A patch of exposed hydrophobic side chains set among polar and charged loops poses a particular chemical problem: a binder has to cover the greasy surface while accommodating neighbours that would otherwise be bonded to water. Here that patch belongs to a redoxin domain-containing protein from an unclassified Flavobterium, and the binder is a helical miniprotein of 81 residues.

Target sequence: MKTIPKFSYKNTKGGFFTNENLKRGHATIFIYFNTECEYCNEEAQMIKENITNLKDVELIFVSFENPDKIKKFAQKKQLNIYDCIHFLSDSKVTFASTFDINNLPCLLLYDKNQNLIEQVKGQMKIETLIKK

Starting binder: MKGFRRRLRAVERRAAELMAGGRYEEAFELRARFNDRVAEEAEAAGDDEVMERAAYSFIRFLFDAKRESPEAYREYVERVQ

Backbone model:
Amino acid sequence: MKTIPKFSYKNTKGGFFTNENLKRGHATIFIYFNTECEYCNEEAQMIKENITNLKDVELIFVSFENPDKIKKFAQKKQLNIYDCIHFLSDSKVTFASTFDINNLPCLLLYDKNQNLIEQVKGQMKIETLIKK
Amino acid sequence: MKGFRRRLRAVERRAAELMAGGRYEEAFELRARFNDRVAEEAEAAGDDEVMERAAYSFIRFLFDAKRESPEAYREYVERVQ
Repeated sequence: MKTIPKFSYKNTKGGFFTNENLKRGHATIFIYFNTECEYCNEEAQMIKENITNLKDVELIFVSFENPDKIKKFAQKKQLNIYDCIHFLSDSKVTFASTFDINNLPCLLLYDKNQNLIEQVKGQMKIETLIKK
Repeated sequence: MKGFRRRLRAVERRAAELMAGGRYEEAFELRARFNDRVAEEAEAAGDDEVMERAAYSFIRFLFDAKRESPEAYREYVERVQ
């Protein structure tokens, strides 16, 4: 049984985002991505259309890219305005080893108790994950 | 970043040699240190493309190592945590 490992990544809005910033009692989805992702427009639209169903879920986007590039991406997709959505920079490229992932991109789903439910290769549609 | 592609290819070849010779820790250290150095140099020069290419190469190296030498990869992961 794997739980969310200890992490600390630069928050593109300033400062660092760590385990202490996670909301207790919420499911957590980590999305390891890059800003040239093929399906990001469709995924962003799906999130916006389903945002009310995500109120008990934290979405954490992580990329090794420059924080300003990630911030501009979040702004362009209009995902920067939601309190439950965070964009972080992994400049030292430690996410893959820390979270023990097999692919880029990938998605990690953790339940409300921070236990790993599933690692999904590629960009799984968020709508499918919301259906539980 | 002058000479970046040559430096990257040299590091990739050296890391592959170390992995083939069973010198796994040296390979991981070489790749991690190269990525850290390029990130520092690219930030100073404002060269996002170089930083991203080095990072992508490092991630691919890690995924290959996990697949091909899983015990060595696990040891590396435990060391860096």

All structures and changes in binding described here come from computer prediction, not from experiment.

At the start, the binder's third helix makes most of the contacts. Its A55, Y56, F58 and I59 cover the patch formed by target Y32, F64 and V93. One end of the helix meets target E65, N66 and K69, and the other lies along the target loop from D100 to L104.

The first trial, I59L, gives a predicted gain. In the middle of helix 3, leucine keeps isoleucine's contacts with target Y32, F64 and V93 and also reaches L104, so branching farther from the backbone probably fits better. Binder N35 picks up a hydrogen bond to the backbone of target S91, and binder D36 a salt bridge to target K92. The leucine is kept.

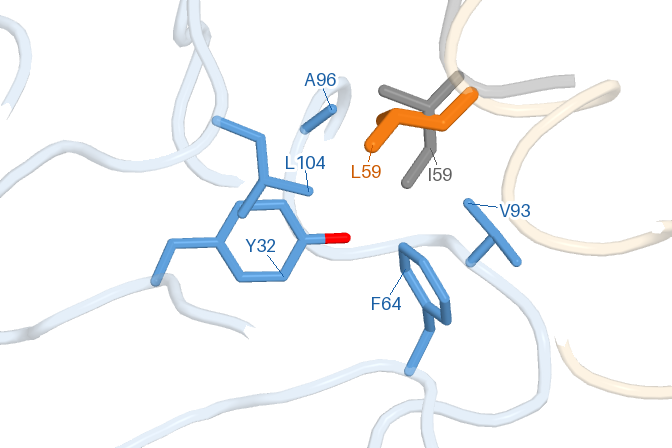
I59L beside target Y32, F64, V93 and L104, with the old side chain gray, the new one orange and target residues blue. Each close-up shows one of several predicted models, with close polar atoms joined by dashes; the text follows the consensus of the predictions, so the two can differ.

With Y56H/F63Q, the modelled interaction gets much weaker. Histidine still rests against target F64, as tyrosine does. Farther along helix 3, glutamine trades phenylalanine's packing against target I101, N102 and N103 for a hydrogen bond to the N102 backbone. Lost nonpolar cover is a plausible cause, though this trial cannot separate the two substitutions.

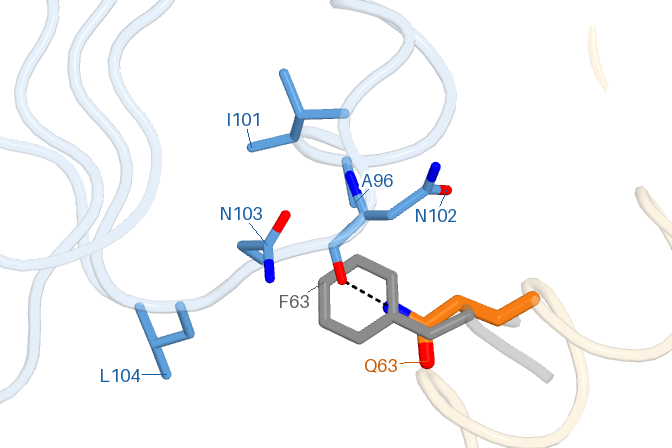
F63Q beside target A96 and the loop from I101 to L104.

F63D, made alone, brings a large predicted loss. Aspartate only grazes target N102, and binder L59 loses touch with target Y32 and L104. Despite its asparagines, this loop seems to need a hydrophobic partner more than a short, strongly hydrated carboxylate.

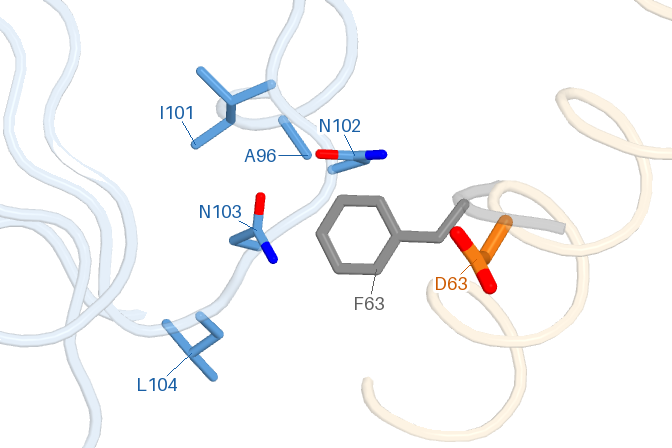
F63D with target I101, N102, N103 and L104.

The A55I variant is expected to be a weaker binder. Isoleucine adds target V93 to alanine's contact with F64, but polar links to target S91, K92 and N66 disappear. The extra bulk may shift how the helix sits.

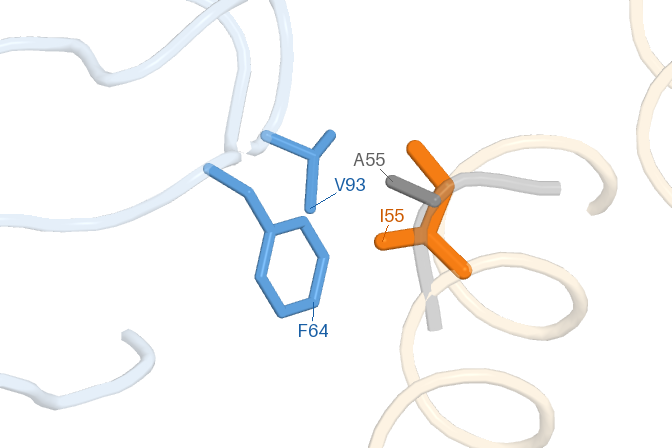
A55I next to target F64 and V93.

L59D produces a large predicted loss. The binder can no longer be placed reliably, so there are no new contacts to interpret. Presumably a charge is too costly to bury where leucine sits among target Y32, F64, V93 and L104.

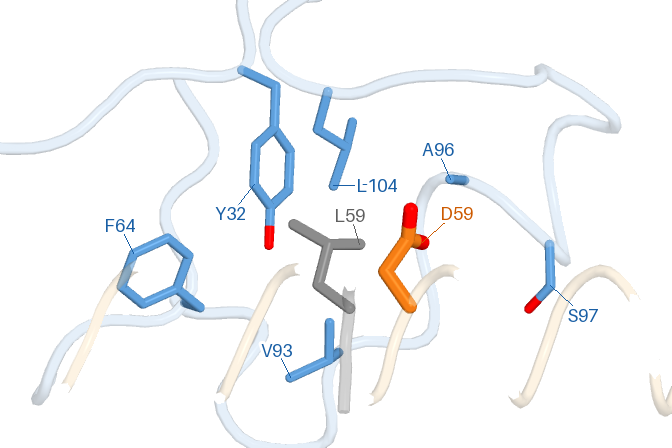
L59D with target Y32, F64, V93 and L104.

E52L, early in helix 3, makes the modelled interaction far weaker. Glutamate lies close to the like charges of target E36 and E65 but forms a salt bridge with target K69. Leucine removes both repulsion and bridge and touches target F64, while packing loosens elsewhere along the helix. The charge pairing appears to be worth more than the added hydrophobic contact.

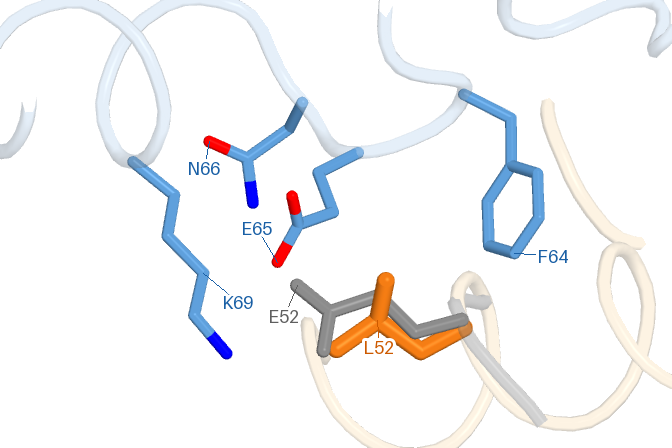
E52L among target F64, E65, N66 and K69.

Next comes M51H/E52D, a predicted gain. Methionine leans on target E65 and N66, whereas histidine lies against target S91 and hydrogen-bonds to its backbone. Aspartate retains the bridge to target K69 and bonds to both the side chain and backbone of target N66, which loses its bond to binder D48. Either substitution could be responsible, and both join I59L in the best design so far.

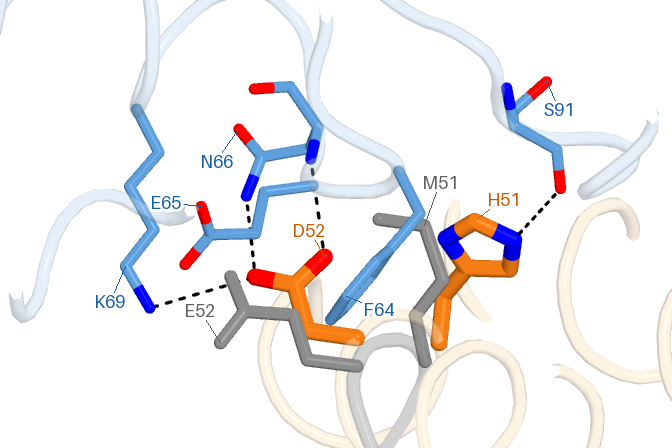
M51H/E52D with target E65, N66, K69 and S91.

In helix 4, V77I leads to a predicted loss. Both side chains touch target S97, and the only other difference is that binder F63 reaches target A96. The contacts do not explain this result.

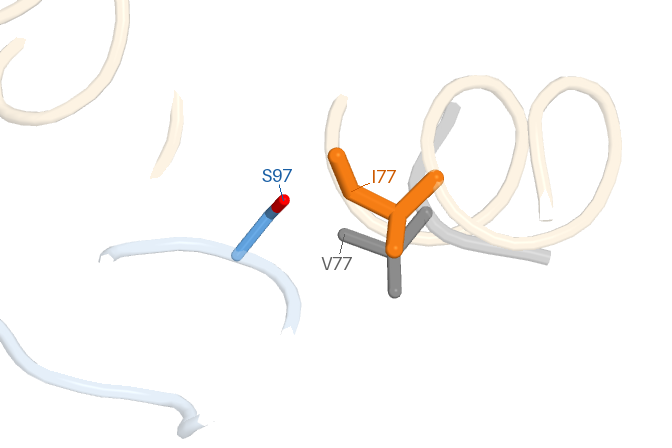
V77I beside target S97.

M19L is also expected to give a weaker binder. Neither residue at this helix 1 position holds a contact with the target, yet the helix 2 links to target S91 and K92 vanish. An indirect effect through the binder's own packing seems likely.

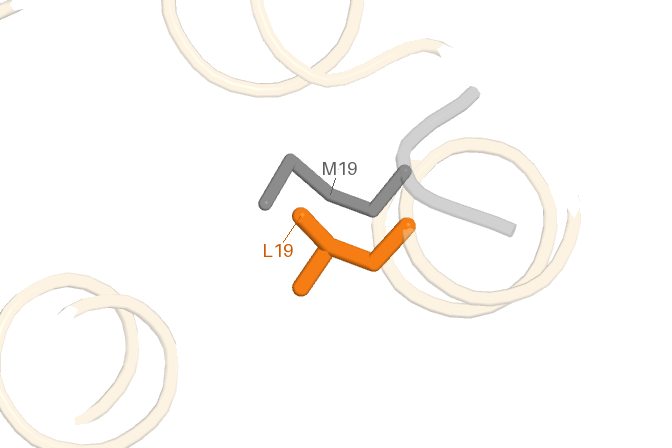
M19L, with no target residue near enough to show.

Reverting with L59I weakens the modelled interaction. Isoleucine now touches target Y32, V93 and A96 but gives up F64 and L104. This agrees with the first trial and suggests that shape matters here even between isomers.

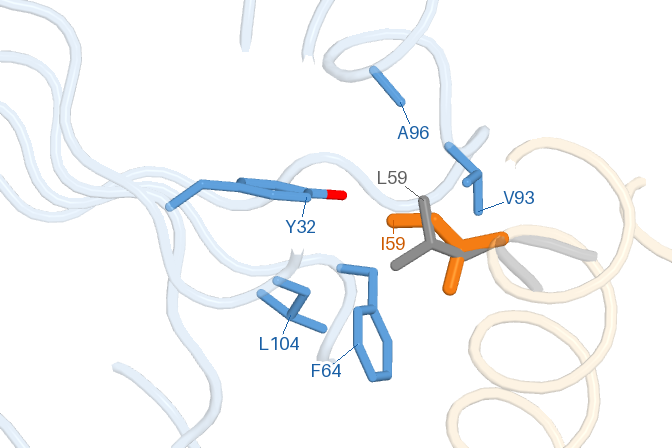
L59I among target Y32, F64, V93, A96 and L104.

Y56K leaves predicted binding about the same. Lysine lies against target F64 as tyrosine does, its methylene groups perhaps standing in for the ring. The best design so far keeps tyrosine.

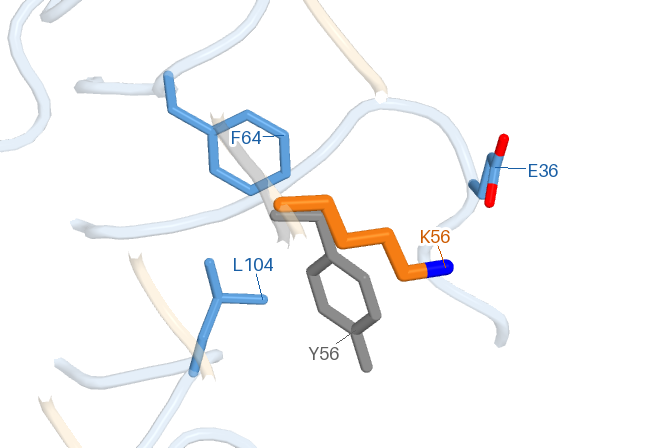
Y56K with target E36, F64 and L104.

For D36E, in helix 2, the result is a predicted loss. Aspartate pairs with target K92, while glutamate finds no lasting partner. The charge is unchanged, so the longer, more flexible side chain probably places it less well.

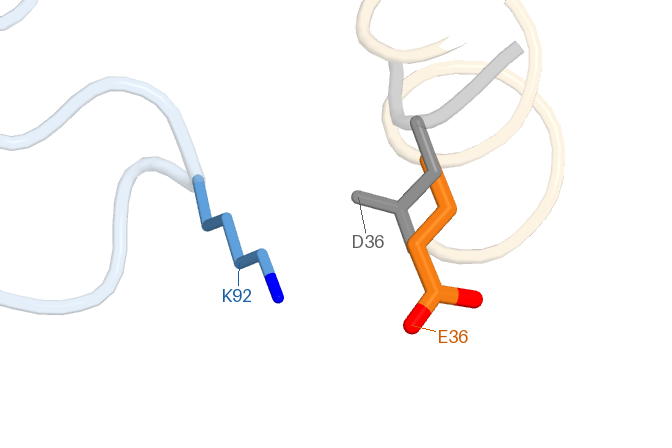
D36E near target K92.

The modelled interaction gets weaker with E49Q/L59M. Glutamine removes a salt bridge from the start of helix 3 to target K69. Methionine keeps target F64, V93 and L104 but loses Y32, and binder D52 drops a hydrogen bond to target N66. Lost charge, altered packing or both could account for it.

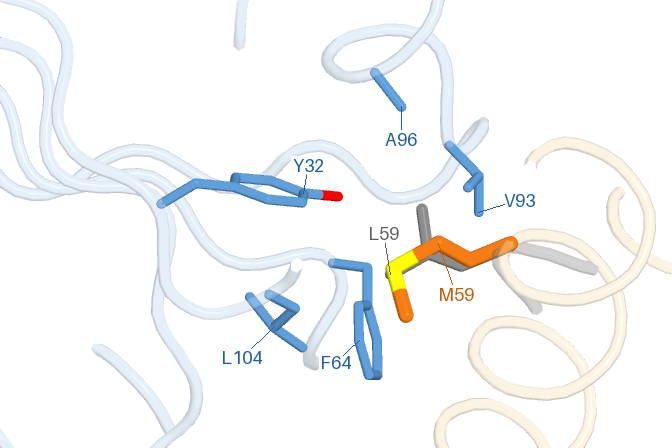
L59M among target Y32, F64, V93 and L104.

N35F is expected to make a stronger binder. This helix 2 position exchanges its hydrogen bond to the target S91 backbone for packing against target K92 and V93, and the salt bridge from binder D36 is lost. Laying a ring over the valine and the lysine's aliphatic stem plausibly extends the hydrophobic interface enough to outweigh those polar links. The substitution is carried forward.

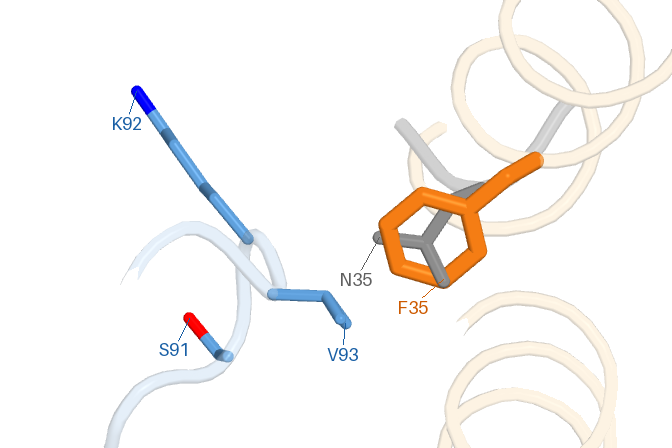
N35F beside target S91, K92 and V93.

L59Y/F63T comes out as a predicted loss. Tyrosine keeps leucine's contacts, extends to target A96, N103 and L104, and bonds to the N103 backbone. Threonine touches only target N102, where phenylalanine spans A96 and I101 through L104. Uncovering the loop would fit the earlier trials at binder position 63, but crowding by tyrosine may contribute too.

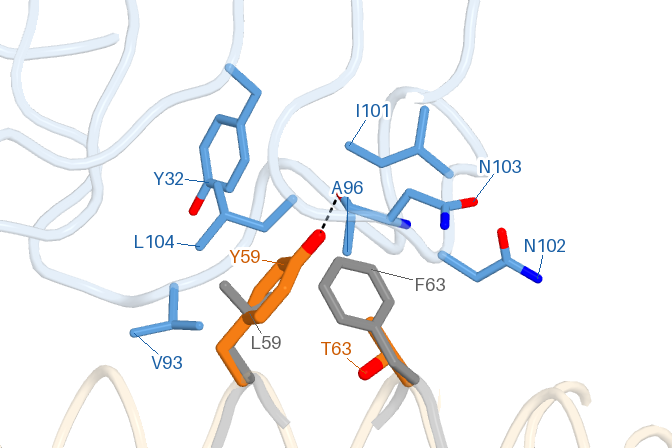
L59Y/F63T with target Y32, V93, A96 and I101 to L104.

With F63L, the modelled interaction gets stronger. Leucine lets go of target A96 and L104 but still covers I101, N102 and N103, and binder K66 gains a hydrogen bond to the backbone of target D100. A smaller side chain that stays hydrophobic may let the helix settle more comfortably against the loop. This becomes the best design so far.

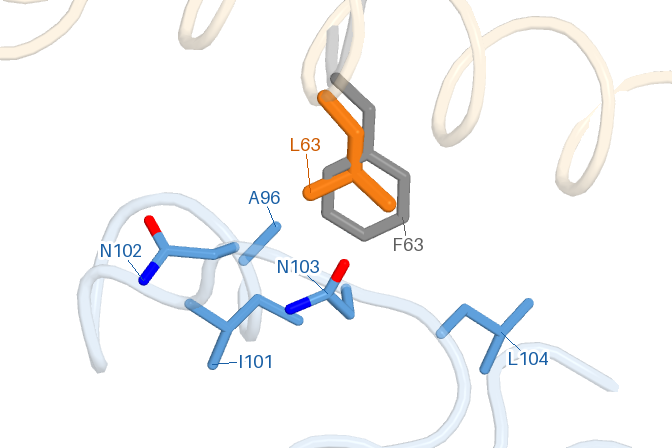
F63L beside target A96 and I101 to L104.

Tried on this new background, Y56K again makes no appreciable difference to predicted binding. Lysine keeps the contact with target F64, loses tyrosine's contact with target L104 and forms a salt bridge with target E36. These changes may roughly cancel, and tyrosine stays.

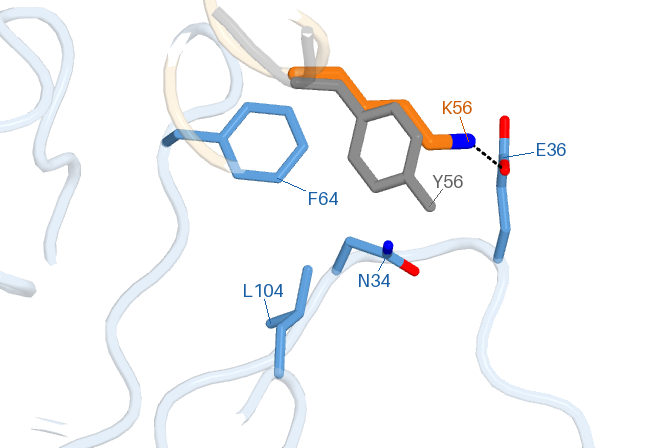
Y56K with target N34, E36, F64 and L104.

A15G leaves the modelled interaction essentially unchanged. Neither alanine nor glycine engages the target from this spot in helix 1, and the substitution is not kept.

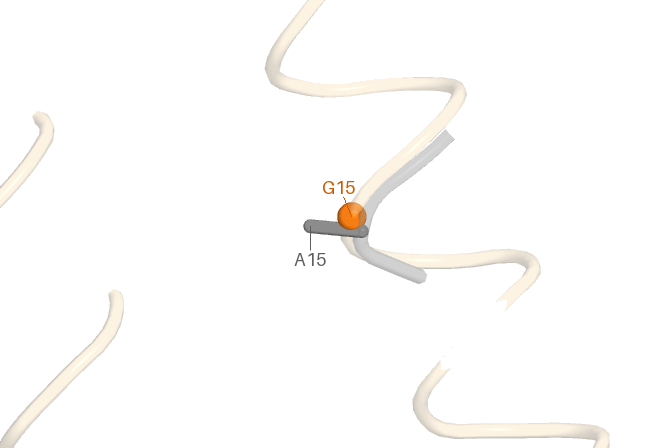
A15G, with no target residue close enough to appear.

The best design overall carries N35F/M51H/E52D/I59L/F63L. Its interface is modelled with confidence, and it is expected to be a much stronger binder than the starting design.

Final binder: MKGFRRRLRAVERRAAELMAGGRYEEAFELRARFFDRVAEEAEAAGDDEVHDRAAYSFLRFLLDAKRESPEAYREYVERVQ

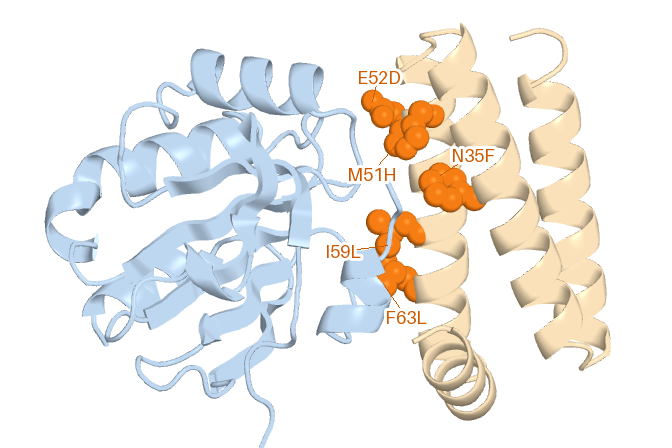
The final complex, with the target pale blue, the binder pale orange and side chains that differ from the start as orange spheres.

The predictions favor a hydrophobic centre of carefully matched size. On the binder, that means leucine at 59 against target Y32, F64, V93 and L104, a small alanine at 55, and leucine at 63 along target I101 to N103. Binder F35 and F58 extend the cover around target V93, while binder position 56 accepts either tyrosine or lysine against target F64.

At the edges they favor well-placed polar groups: an acid at binder 52 facing target N66 and K69, tested as aspartate only together with the histidine at 51 that bonds to target S91. Binder K66, never varied, bonds to the target loop at D100 to N102. The changes to avoid, by these predictions, are a carboxylate at binder 59 or 63 and probably other polar residues at 63, isoleucine at 55, 59 or 77, and a hydrophobic replacement for the acid at 52.